# Mutating a nanobody against an NtrC family response regulator

The surface that the nanobody covers is a helix and the neighboring strand edge of a DNA-binding NtrC family response regulator from Hyphomicrobiales, bordered by charged residues. Every structure and binding effect described here is computed rather than measured.

Target: MAPFRVLILEDDAILALDLATIVCCWTDADVTSCRSVAQARRALSGGFDFALLDVDVQDGKSYEFARSLKDRSLPFAFVSGSDADDAPDELRDAAFISKPYDQRAIERLVAANAGARRHP

Starting nanobody: QVQLVESGGGLVQAGGSLRLSCAASGRTSSIYIMGWFRQAPGKEREFVAAILWYSGSTYYADSVKGRFTISRDNAKNTVYLQMNSLKPEDTAVYYCAAIVPSLSSDDVTLFRNYWGQGTQVTVSS

Numbering is sequential along each chain, rather than by an antibody scheme. The nanobody's CDR3 loop pairs with the strand, while CDR1, CDR2 and the framework rest on the helix and its surroundings. Each trial mutates the template, the best nanobody so far.

## Serine in place of Val108

Val108, in CDR3, packs against the target's Cys34 and Gln39. The mutation brings a large predicted loss. Serine keeps only the Cys34 contact, and nearby binder residues lose contacts with target Asp30, Thr32 and Arg35, suggesting that the loop loosens in this setting.

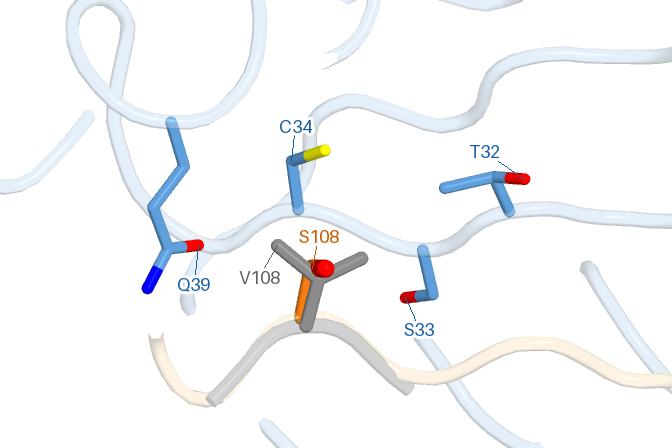
Serine in place of Val108 near target Cys34 and Gln39, with the old side chain gray, the new one orange and target residues blue. Only one of the repeated predictions is pictured each time, with dashes for its possible hydrogen bonds; the discussion ignores those that don't recur across predictions.

## Serine in place of Val108 and histidine in place of Asn113

The same serine now accompanies a mutation of Asn113, which hydrogen bonds to the backbone of target Ala29. The pair outperforms in silico and becomes the template. Ser108 touches target Gln39. His113 hydrogen bonds to the target backbone at Cys24, Thr27 and Ala29, and also to Asp30. Since serine alone fares poorly, the gain probably comes from histidine, whose ring can both pack and hydrogen bond.

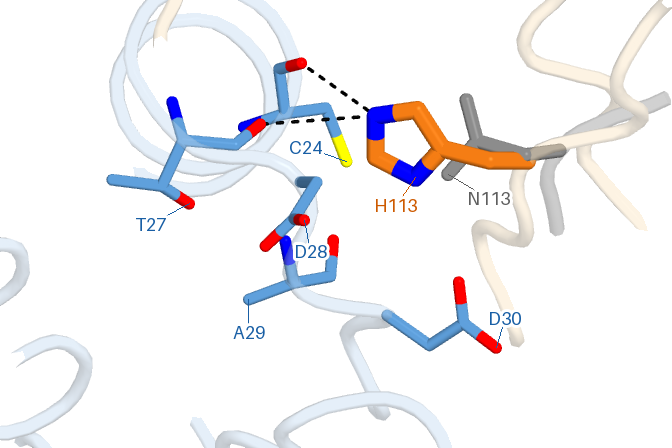
Histidine in place of Asn113, with target Cys24 and Thr27 through Asp30.

## Tyrosine in place of Phe111

Phe111 lies against the target's Leu17, Ala20, Cys24 and Val31, and pairs with Val31 backbone to backbone. The mutation is predicted to be neutral, so phenylalanine stays. Tyrosine keeps all these contacts, and its hydroxyl apparently adds little to a hydrophobic patch.

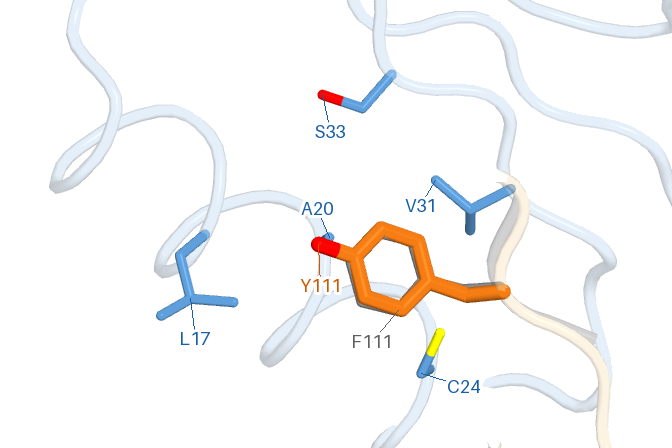
Tyrosine in place of Phe111, with target Leu17, Ala20, Cys24 and Val31.

## Methionine in place of Pro101

Pro101, in CDR3, has no consistent contact with the target. The mutation is favored by the calculation and joins the template. Methionine only grazes target Leu17, while the binder's Arg112 regains a hydrogen bond to the backbone of target Val31. Removing a rigid proline may let the loop settle, but the contacts offer no clear explanation.

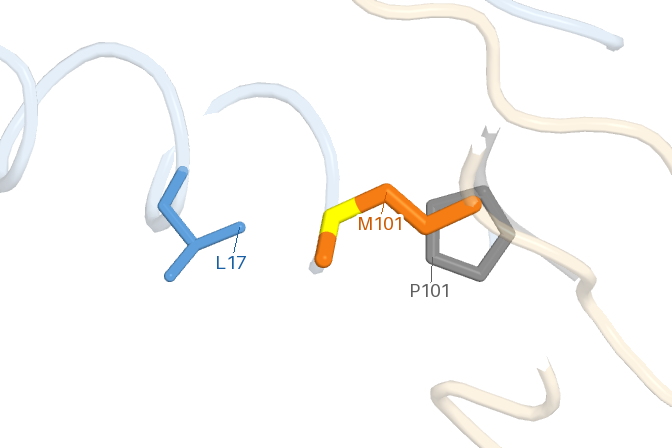
Methionine in place of Pro101, near target Leu17.

## Leucine in place of His113

His113 hydrogen bonds to the target's Cys24, Ala29 and Asp30 and packs against Cys24 and Asp28. With leucine, the nanobody is far less likely to bind, by the model, and histidine is retained. No reliable binding arrangement emerges. Leucine's side chain cannot hydrogen bond, which plausibly leaves the target's backbone groups without a partner.

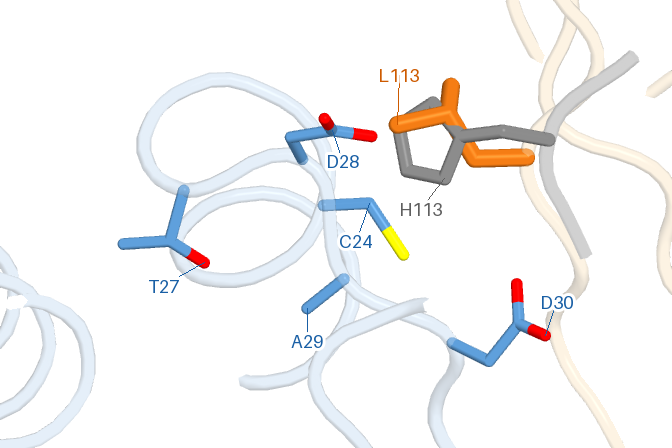
Leucine in place of His113, with target Cys24 and Thr27 through Asp30.

## Tryptophan in place of Phe111

Phe111 covers the patch formed by target Leu17, Ala20, Cys24 and Val31. Tryptophan underperforms in silico and is dropped. It touches the same residues, but contacts shift elsewhere, and the binder's Tyr32 loses its hydrogen bond to target Thr21. The larger ring may nudge the nanobody out of position.

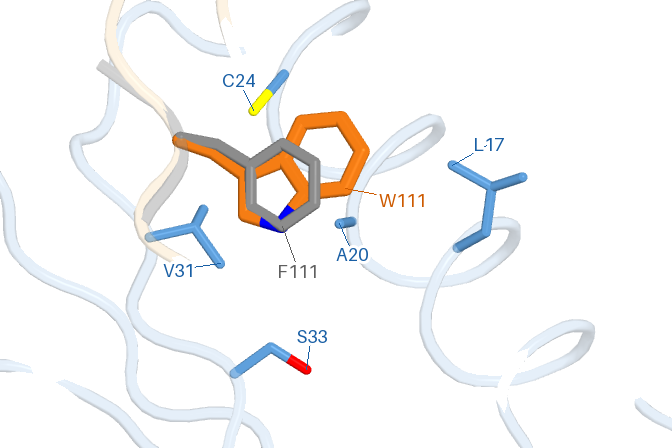
Tryptophan in place of Phe111, with target Leu17, Ala20, Cys24 and Val31.

## Histidine in place of Tyr32 and serine in place of Asp106

Tyr32, in CDR1, packs against target Leu17 and hydrogen bonds to Thr21. Asp106, in CDR3, forms a salt bridge with target Arg42 and a backbone hydrogen bond with Gln39. The pair is predicted to be deleterious and is discarded. His32 preserves both contacts, whereas Ser106 keeps only the one with Gln39. Either the smaller ring or the lost Arg42 contact could be responsible.

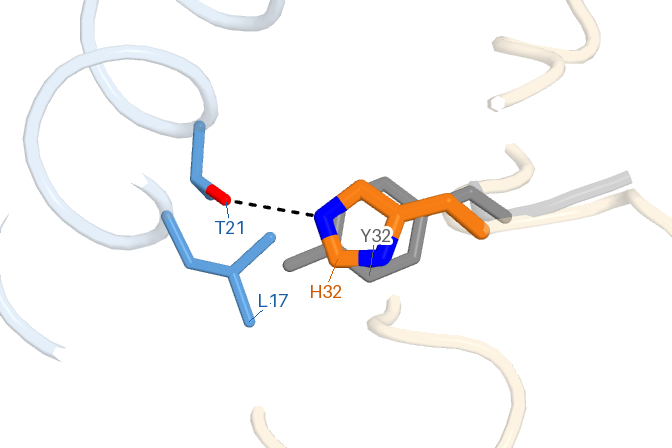
Histidine in place of Tyr32, with target Leu17 and Thr21.

## Asparagine in place of Leu52 and valine in place of Phe111

Leu52, in CDR2, brushes target Thr21, while Phe111 spans the hydrophobic patch. The calculation disfavors the pair, leaving the template unchanged. Asn52 makes no lasting contact, and Val111 holds target Cys24 and Val31 but misses Leu17 and Ala20. Valine is probably too short, although asparagine may share the blame.

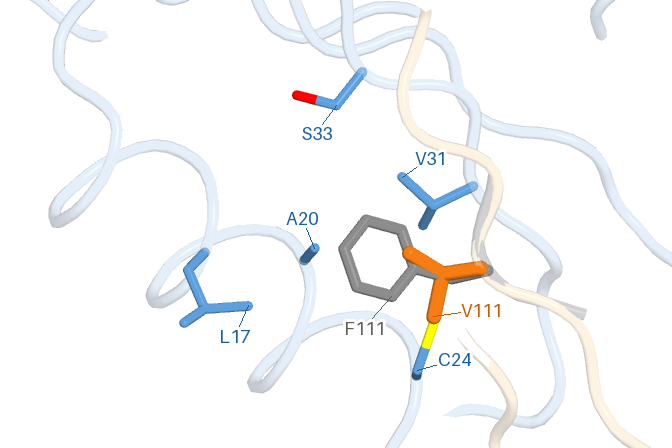
Valine in place of Phe111, with target Leu17, Ala20, Cys24 and Val31.

## Asparagine in place of Asp106

Asp106 pairs its charge with target Arg42 and bonds through its backbone to Gln39. Predicted binding is essentially unchanged, and aspartate stays. Asparagine keeps only the Gln39 bond, so the salt bridge seems dispensable. This points suspicion toward His32 in the earlier pair, though serine at 106 is untested alone.

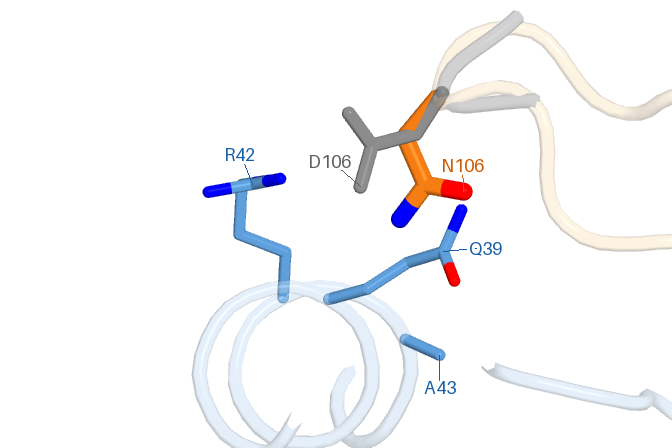
Asparagine in place of Asp106, with target Gln39 and Arg42.

## Leucine in place of Ile33 and valine in place of Ile99

Ile33, in CDR1, packs against the target's Thr21 and Cys25, and Ile99, in CDR3, against Cys24. Together the mutations give a predicted gain, and both enter the template. Val99 still touches Cys24, while Leu33 meets its partners only lightly. The binder's Phe37 and Tyr59 now reach target Cys25, and Tyr59 also reaches Gln103. The reshaped side chains may let the nanobody sit closer to the helix, but neither can be credited individually.

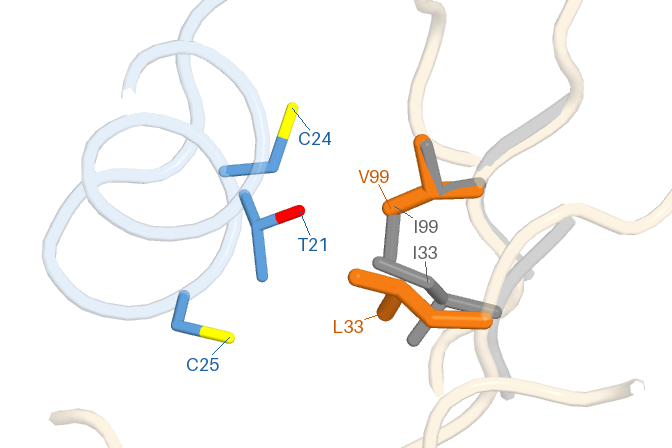
Leucine in place of Ile33 and valine in place of Ile99, with target Thr21, Cys24 and Cys25.

## Phenylalanine in place of Tyr32

Tyr32 rests on target Leu17 and hydrogen bonds to Thr21. The mutation performs comparably in silico, so tyrosine remains. Phenylalanine packs against both residues without the hydrogen bond, suggesting that the six-membered ring matters more than the hydroxyl.

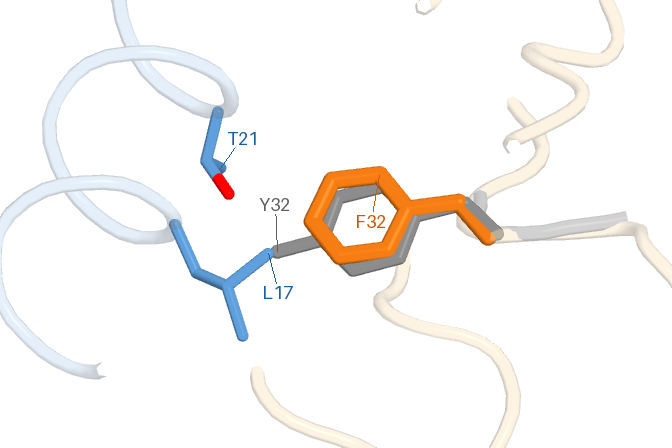
Phenylalanine in place of Tyr32, with target Leu17 and Thr21.

## Histidine in place of Val99

Val99 packs against target Cys24. Histidine is disfavored by the calculation and is not kept. It retains that contact and hydrogen bonds to the backbone of target Ala29, but the binder's His113 loses its bond to the Cys24 backbone, and Arg45 its salt bridge with target Asp28. A second histidine may crowd the site that His113 occupies.

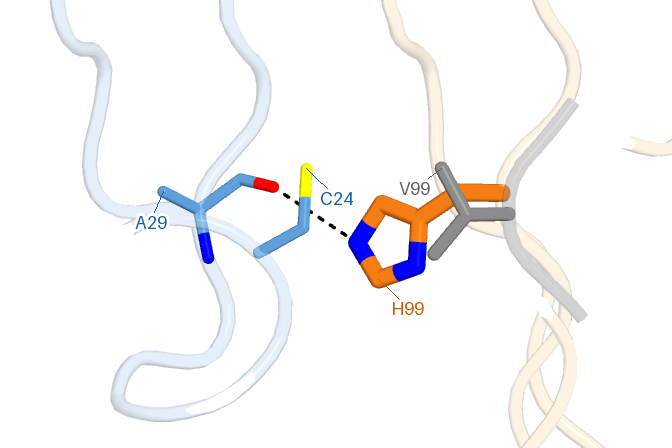
Histidine in place of Val99, with target Cys24 and Ala29.

## Threonine in place of Asp107 and glutamine in place of Thr109

Asp107 only skims the target's Arg35 and Gln39, while Thr109 pairs backbone to backbone with target Ser33. The combination is predicted to be neutral, and the template stands. Thr107 hydrogen bonds to Arg35 and Gln39, and Gln109 preserves the pairing. The new bonds may merely replace bonds to water.

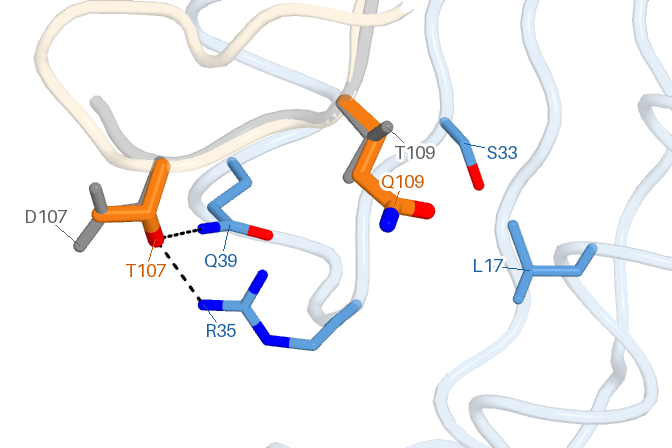
Threonine in place of Asp107 and glutamine in place of Thr109, with target Ser33, Arg35 and Gln39.

## Valine in place of Ser108

Ser108 lightly touches target Thr32, Ser33, Cys34 and Gln39. Restoring valine leaves the nanobody about as likely to bind, by the model, so serine stays. Valine again packs against Cys34 and Gln39. That packing seems to matter in the starting design but no longer here, perhaps because His113 now secures the loop.

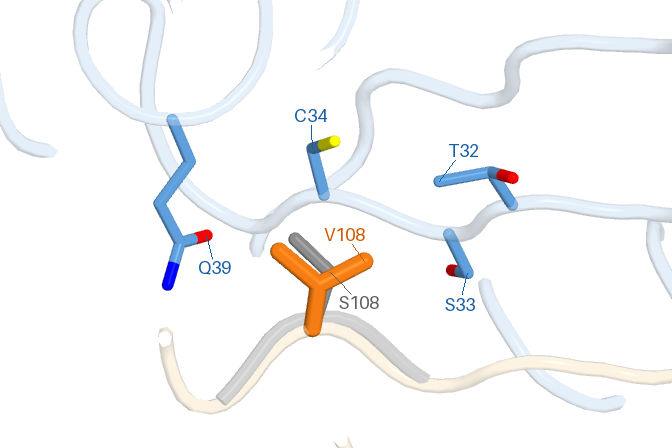
Valine in place of Ser108, with target Cys34 and Gln39.

## Phenylalanine in place of Leu33 and aspartate in place of Thr109

Leu33 grazes target Thr21 and Cys25, and Thr109 pairs with the backbone of target Ser33. The result is a large predicted loss, and neither mutation is kept. Asp109 retains the pairing and adds a salt bridge with target Arg35. Phe33 packs against target Cys24 and Cys25, while the binder's Tyr59 loses Cys25. The bulky ring may wedge the surfaces apart, though a cost from aspartate cannot be excluded.

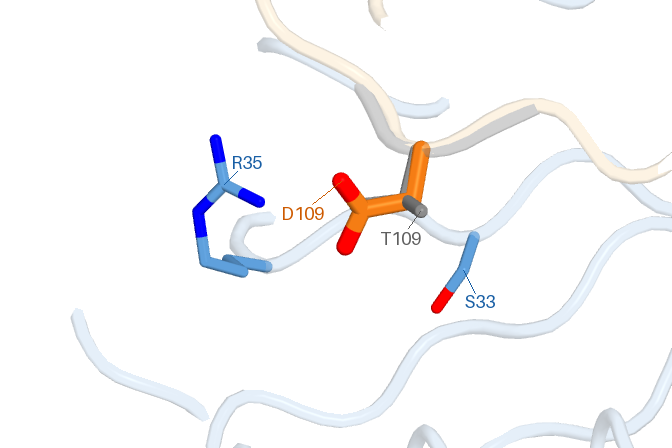
Aspartate in place of Thr109, with target Ser33 and Arg35.

## The resulting nanobody

The best design carries Leu33, Val99, Met101, Ser108 and His113. It far outperforms the starting nanobody in silico, and its interface is predicted with confidence.

Final sequence: QVQLVESGGGLVQAGGSLRLSCAASGRTSSIYLMGWFRQAPGKEREFVAAILWYSGSTYYADSVKGRFTISRDNAKNTVYLQMNSLKPEDTAVYYCAAVVMSLSSDDSTLFRHYWGQGTQVTVSS

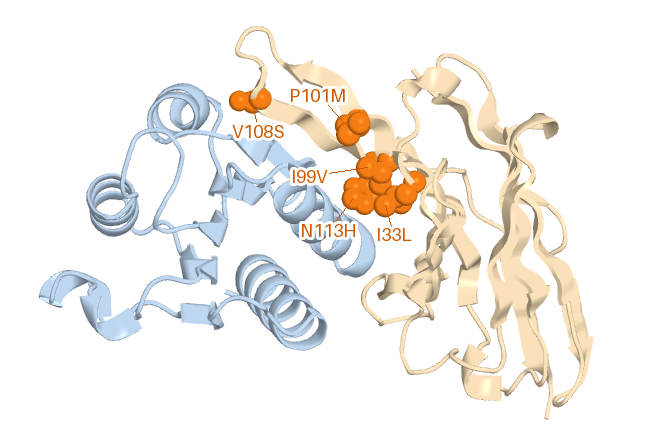
The final complex, with the target pale blue, the nanobody pale orange and side chains that differ from the start as orange spheres.

## What the target asks of a binder

The predictions favor a CDR3 that pairs with the target strand through binder positions 109 and 111. Position 111 suits phenylalanine or tyrosine, covering target Leu17, Ala20, Cys24 and Val31. Position 113 favors histidine, which bonds to the backbone where the target helix ends. Along that helix, the model prefers a six-membered aromatic ring at binder position 32, modest aliphatic side chains at 33 and 99, and methionine over proline at 101. The binder's Phe37, Phe47 and Tyr59 complete the packing around target Cys25.

The predictions argue against leucine at 113, tryptophan at 111, histidine at 99, and serine at 108 in the otherwise unchanged starting design. Valine at 111, histidine at 32 and phenylalanine at 33 are suspect, though tested only in pairs. Polar contacts with target Arg35 and Arg42 appear to add little predicted binding.